# A nanobody against a WGR domain

A phenylalanine sits beside a leucine in a loop of the target, its aromatic ring forming part of a small greasy patch. The target is a WGR domain-containing protein from Campylobacterales, and the sequence may represent just one domain of it. The binder is a nanobody (VHH) of 121 residues. All structures and binding effects described here are inferred by computation, not observed in experiments.

Target sequence: MSLSGITKSWIRQLRKLQHQTRAMKLLLKRTVNSKERYYALELIANLFDEYLVIRTYGSCTNTKPTGVISNTYKTLNTAQEAMEKVLHEKQKRGYMSPNQ

Starting nanobody: QVQLQESGGGVVGPGGSLRLACAFSGRDVIFIDLAWFRQTPGEERDFVAAISKSGDRTSYGDFVEGRFTITRDNAKNTVNLQMNFLKPEDTADYYCAALAIDIGLGASFYWGQGTQVTVSS

Computed backbone of the complex, before any changes:
Amino acid sequence: MSLSGITKSWIRQLRKLQHQTRAMKLLLKRTVNSKERYYALELIANLFDEYLVIRTYGSCTNTKPTGVISNTYKTLNTAQEAMEKVLHEKQKRGYMSPNQ
Amino acid sequence: QVQLQESGGGVVGPGGSLRLACAFSGRDVIFIDLAWFRQTPGEERDFVAAISKSGDRTSYGDFVEGRFTITRDNAKNTVNLQMNFLKPEDTADYYCAALAIDIGLGASFYWGQGTQVTVSS
């Protein structure tokens, strides 16, 4: 692998990280007995060409989430597939996007 | 909030060594990857080294050529850059950086304030 190829890869990764924290977020909500809960999904790239799907969930009335789950995937496609599966499962449970 | 504080910069002769340290902390923050970048005036920040959350993966910029070593201590919340065989070309501001998740705000990439390394002949 050439030195110029390695350098260009790291420049691309830095730019990807700077943009991805804003681009691949989904927020879902549902209401049960007049109490609102949220489920946030976020897909980000890390510095090692891996992709994290981050799931943050809790009650909208609390200042802190009930839980945070992070899973790591080696390709964007597998991370996207995992994120879609979680989205589908949560929509079946009544979670909906408030701003789609 | 995410806090990154660098230390250990200074002036050294060619062939010398320096050890940079970065204390990383934050309330309700999960730190993932940590990295060092460097910058000379008028240029973009250049990648120096990165280390994974567990510490089992590292990567280095091409110009490092085996002279620098990144390590992290998750118990002490520190990341270090051991710099050996320093050259005048290594003169720069060195920045600690972190990929981190602020539980209230989501994931982002954070920068420290920098520490100056000067290698003078």

Numbering runs sequentially along each chain and follows no antibody scheme. The loop residues just described are the target's Phe48 and Leu47. Each variant is made from the running best and compared with it, and every replacement is in the binder.

## CDR2 and the far end of CDR3

Could S108W, in CDR3, boost the binder's predicted affinity for the target?

Result: No, it is predicted to reduce binding. Ser108 has no steady contact with the target, whereas tryptophan packs against target Gln18. The added contact does not explain the loss, though a bulky ring may be awkward to fit beside this polar loop.

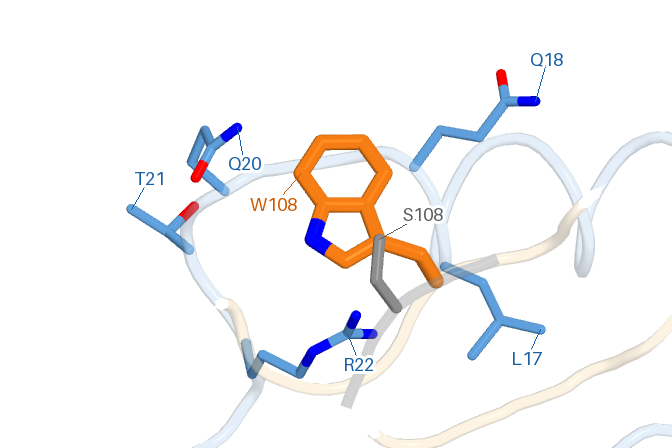
S108W near target Gln18, Gln20, Thr21 and Arg22, with the old side chain in gray, the new one in orange and target residues in blue. Throughout, dashed lines are the polar contacts of just the one model drawn; the text goes by what most predictions agree on, which may be fewer bonds.

True or false: the S52N variant, altered in CDR2, and the running best are expected to bind about equally.

Result: False; the variant is predicted to bind better. Like serine, Asn52 packs on target Phe48, but its longer amide side chain also hydrogen bonds to target Glu50. Binder Asp33 gains packing and a hydrogen bond with target Asn46. These additions plausibly outweigh a new, close approach of like charges between binder Asp56 and target Glu50. S52N is carried forward.

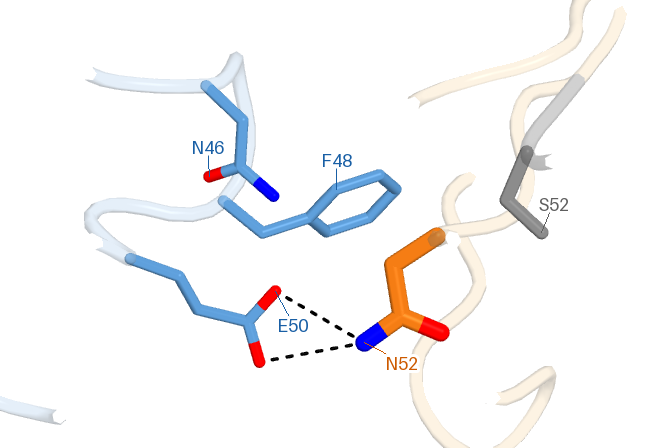
S52N with target Asn46, Phe48 and Glu50.

Assess whether the S108G variant is likely to gain or lose predicted affinity.

Result: Likely neither; predicted affinity holds about level. Serine makes no steady contact here, and glycine only grazes target Gln18, so the side chain seems dispensable in this pose. Elsewhere, binder Asp46 gains a hydrogen bond to target Thr7, while binder Phe47 loses its packing on target Ile6. The running best keeps Ser108.

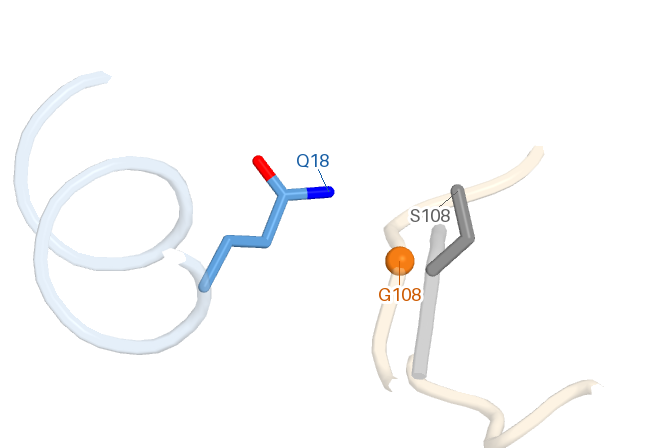
S108G with target Gln18.

Does the F109S variant, altered in CDR3, gain or lose predicted affinity?

Result: It loses a great deal of predicted affinity. Phe109 packs against target Trp10, Leu14 and Leu47, all hydrophobic. With serine, the binder cannot be placed on the target with confidence. A small polar side chain presumably leaves this greasy patch unfilled.

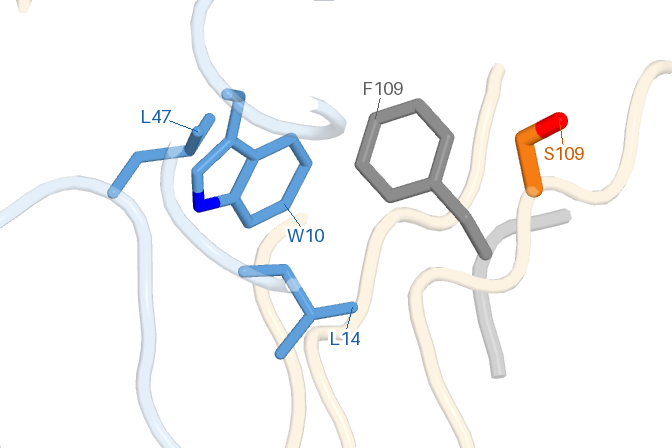
F109S with target Trp10, Leu14 and Leu47.

How is modelled binding affected by N52S/F109Y?

Result: Positively; predicted binding improves, and the binder takes a different pose. Ser52 still packs on target Phe48 but gives up the hydrogen bond to Glu50. Tyr109 keeps the contact with target Leu47, exchanges Trp10 and Leu14 for Gln18 and Ile44, and hydrogen bonds to the backbone of target Ala45.

Because N52S restores the original serine, this variant differs from the start only by F109Y, which therefore accounts for its advantage over the start. Tyrosine seems to suit the site by combining a ring for packing with a hydroxyl for hydrogen bonding. The running best now has Ser52 and Tyr109.

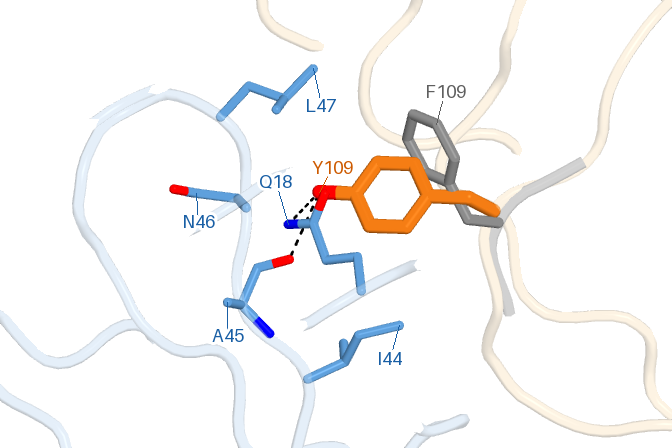
F109Y with target Gln18, Ile44, Ala45 and Leu47, the old binder laid onto the new pose.

What would you expect G106R, in CDR3, to do to the strength of binding, if anything?

Result: It is expected to weaken it greatly. Gly106 only brushes target Lys25 and Glu42. Arginine brings its positive charge close to target Arg22, the pose shifts, and binder Phe37 loses its packing on target Leu47. Charge repulsion is a likely cause, and the loop may also need glycine's flexibility.

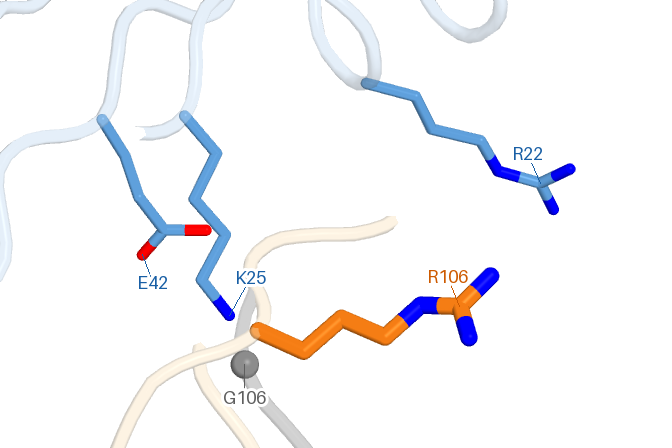
G106R with target Arg22, Lys25 and Glu42.

Could S59G, in CDR2, strengthen modelled binding?

Result: No, it is predicted to weaken it. Ser59 packs on target Phe48, while glycine makes only faint contact with that ring and with target Leu3. Binder Ile32 and Phe37 also lose their packing on target Leu52 and Leu47, respectively. New contacts from binder Asp33, Asp62 and Ala107 apparently do not compensate. Even a small side chain seems useful in enclosing the target's phenylalanine.

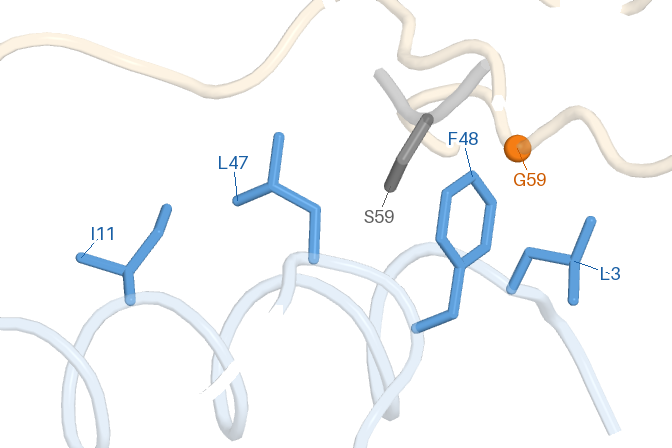
S59G with target Leu3, Leu47 and Phe48.

## CDR3 and CDR1 along the target's strands

True or false: the Y109E variant and the running best are expected to bind about equally.

Result: False; the variant is predicted to bind far worse. Tyr109 packs on target Gln18, Ile44 and Leu47 and hydrogen bonds to the Ala45 backbone. With glutamate, no reliable binding arrangement emerges. It is polar but has no ring, and burying its charge among hydrophobic side chains would probably be costly.

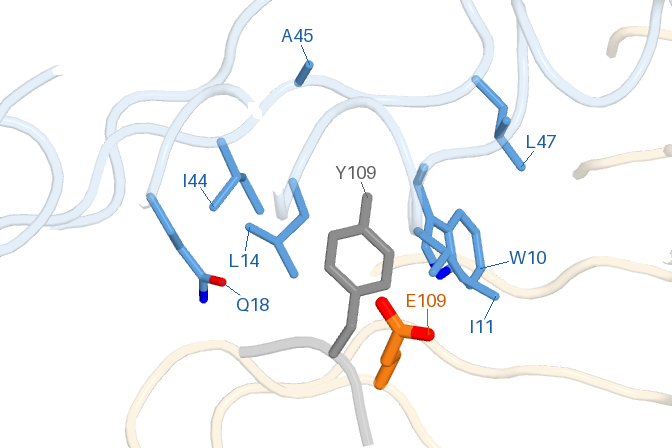
Y109E with target Leu14, Gln18, Ile44, Ala45 and Leu47.

Assess whether the I32Y/Y109S variant, altered in CDR1 and CDR3, is expected to gain or lose affinity.

Result: Expected to lose affinity, by a wide margin. In the running best, Ile32 packs on target Leu52, and Tyr109 lies against target Gln18, Ile44 and Leu47. The variant's position on the target is too uncertain to assign new contacts. One replacement adds bulk and the other removes a ring, and this variant alone cannot separate their effects.

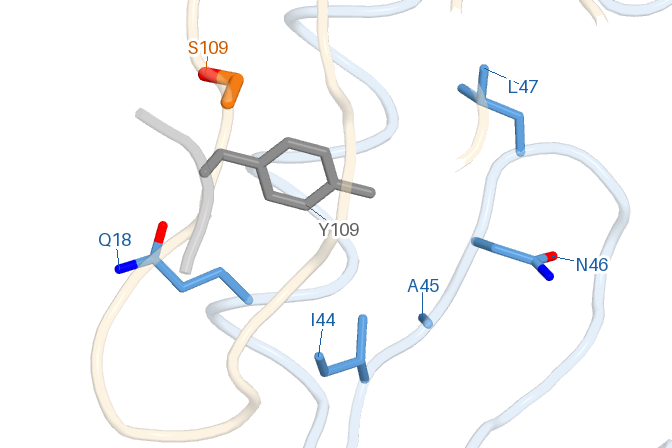
Y109S with target Gln18, Ile44, Ala45 and Leu47.

Does the I103L variant, altered in CDR3, gain or lose predicted affinity?

Result: It gains predicted affinity. Isoleucine and leucine both pack on target Pro65, so the contacts at this position do not explain the improvement. Leucine branches farther from the backbone and may settle more easily against the proline ring. I103L joins Tyr109 in the running best.

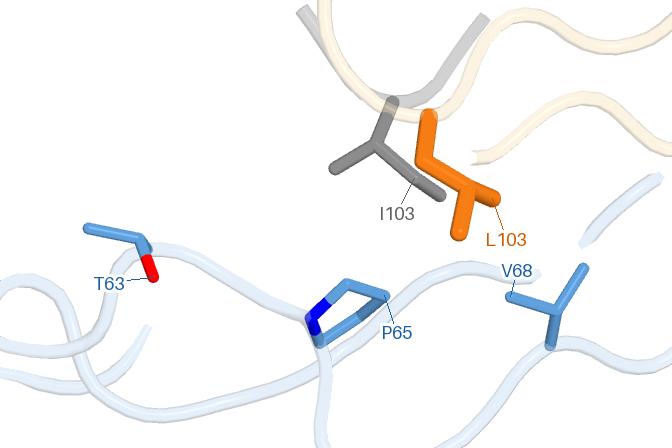
I103L with target Thr63, Pro65 and Val68.

How is modelled binding affected by Y109S on its own?

Result: Negatively, and the predicted loss is large. In the current running best, Tyr109 packs on target Leu14, Ile44 and Leu47 and hydrogen bonds to the Ala45 backbone, while its own backbone pairs with that of target Thr21. Serine again leaves the binder without a dependable pose. A hydroxyl seems to be of little use here without the ring that fills the patch and gives it reach.

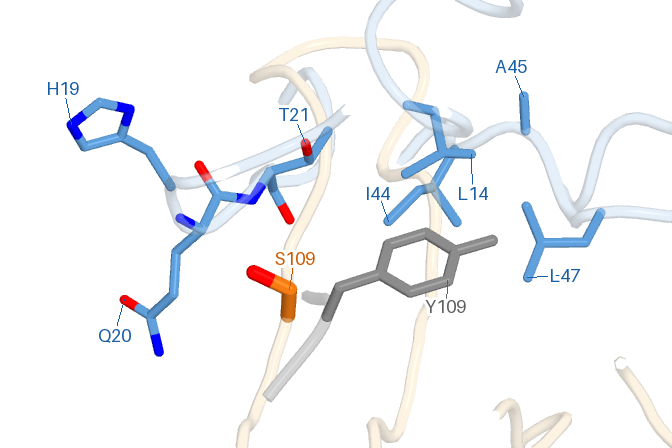
Y109S with target Leu14, Thr21, Ile44, Ala45 and Leu47, the variant laid onto the earlier design's pose.

## Around the target's Glu50, Leu52 and Ile54

What would you expect R57K/S108F, in CDR2 and CDR3, to do to the strength of binding, if anything?

Result: The pair is predicted to weaken it greatly. Lys57 preserves arginine's packing on target Phe48 and its salt bridge with target Glu50. Ser108, in this running best, hydrogen bonds to the backbone of target Thr21 and packs on Arg22, whereas phenylalanine merely skims target Ile44.

Binder Leu105 and Ala107 gain contacts, but binder Ile32 and Phe37 lose their hold on target Leu52 and Leu47. The contact changes and the earlier S108W result cast suspicion on the ring at 108, although neither replacement is tested alone.

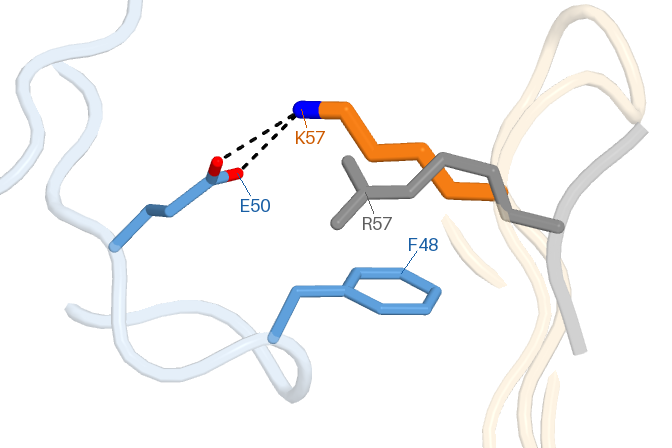
R57K with target Phe48 and Glu50.

Could I101R, in CDR3, boost predicted affinity?

Result: No, it is predicted to reduce binding. Ile101 packs on target Ile54. Arginine keeps that contact, forms a salt bridge with target Glu42, and both packs on and hydrogen bonds to target Thr56. Binder Trp111 also gains contact with target Gln18. However, binder Ile30 and Ile32 lose their packing on target Val68 and Leu52. The new polar contacts appear not to repay that loss of hydrophobic fit.

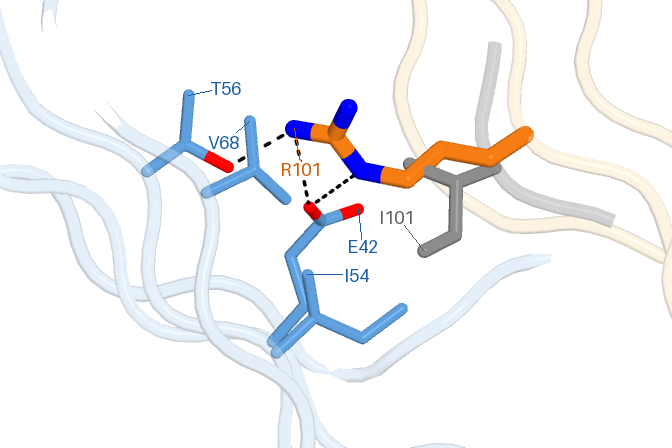
I101R with target Glu42, Ile54, Thr56 and Val68.

True or false: the R57Y variant and the running best are expected to bind about equally.

Result: False; predicted binding is far worse. Arg57 both lies against target Phe48 and forms a salt bridge with target Glu50. Uncharged tyrosine cannot make that bridge and hardly reaches the ring. The pose shifts, and binder Ile32 and Phe37 come away from target Leu52 and Leu47. A long, positive side chain seems well matched to neighboring aromatic and acidic residues.

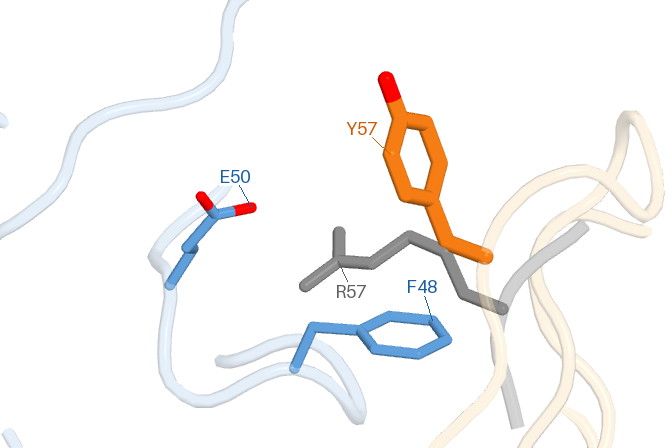
R57Y with target Phe48 and Glu50.

Assess whether the I32F variant is expected to gain or lose affinity.

Result: Expected to lose much of its affinity. Ile32 packs on target Leu52, but with phenylalanine the complex cannot be modelled with confidence. Both side chains are hydrophobic, so size or shape is the probable problem: a rigid ring may not fit where the compact isoleucine does.

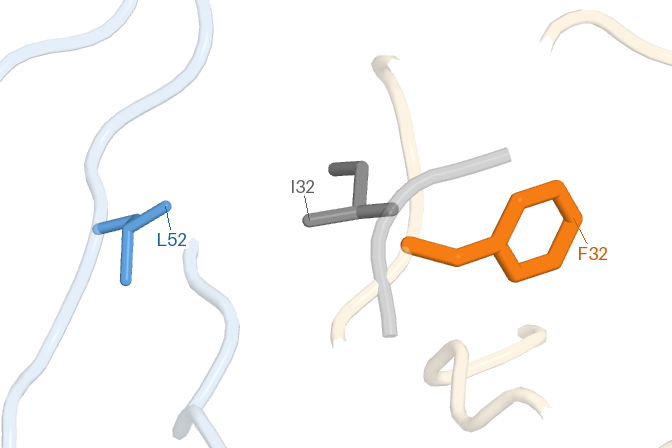
I32F with target Leu52.

Does the I30V variant, altered in CDR1, gain or lose predicted affinity?

Result: It loses predicted affinity. Ile30 packs on target Val68, while valine, one carbon shorter, makes no lasting contact. Binder Ile32 also loses its packing on target Leu52. The extra reach of isoleucine may help seat this part of CDR1.

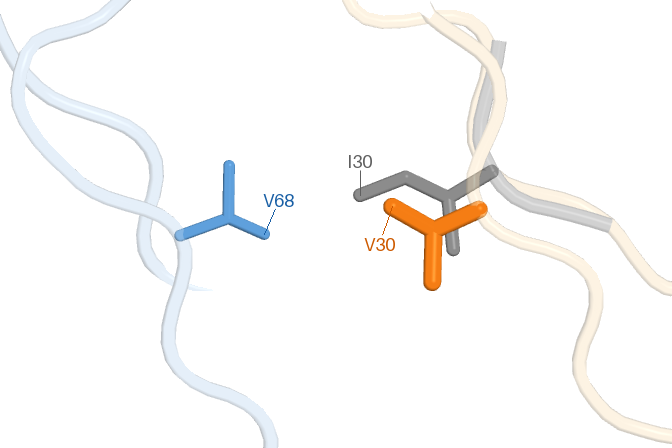
I30V with target Val68.

## The whole interface

The best design overall is the I103L/F109Y variant of the starting nanobody. It is predicted to bind far better than the start, and its interface is modelled with confidence.

Final nanobody: QVQLQESGGGVVGPGGSLRLACAFSGRDVIFIDLAWFRQTPGEERDFVAAISKSGDRTSYGDFVEGRFTITRDNAKNTVNLQMNFLKPEDTADYYCAALAIDLGLGASYYWGQGTQVTVSS

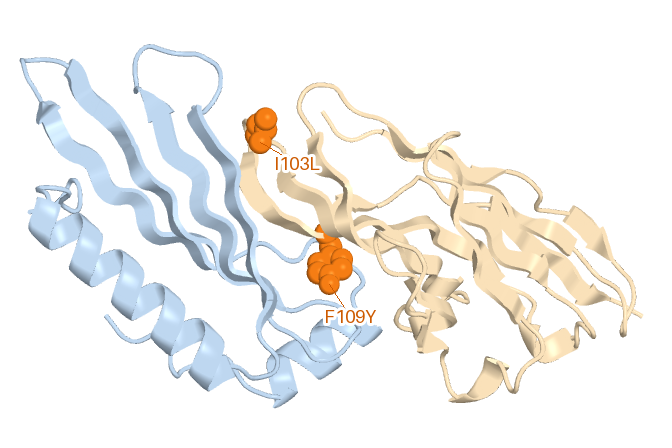
The whole final complex, with the target in pale blue, the binder in pale orange and the side chains that differ from the start as orange spheres.

The predictions favor an aromatic ring at binder position 109, against target Leu14, Ile44 and Leu47. Tyrosine does best of the side chains tried, probably because it also bonds to the target's Ala45 backbone. Serine and glutamate there are strongly disfavored.

Around target Phe48, the predictions favor arginine at binder position 57, paired with target Glu50, and serine over glycine at 59. Binder position 52 accepts serine or asparagine. Asparagine is predicted to help alongside Phe109 but is untested with Tyr109.

Across the target's strands and the nearby loop, they favor aliphatic side chains of the right size: binder Ile30 on target Val68, Ile32 on Leu52, Ile101 on Ile54 and Leu103 on Pro65. Binder positions 106 and 108 appear best kept small.

The changes to avoid, by these predictions, are bulky rings at binder positions 32 and 108, tyrosine at 57, a shorter side chain at 30, and arginine at 101 or 106. Many of the variants predicted to be weaker lose the packing of binder Ile32 on target Leu52 or of binder Phe37 on target Leu47, so the predictions favor preserving that hydrophobic fit over adding new contacts at its expense.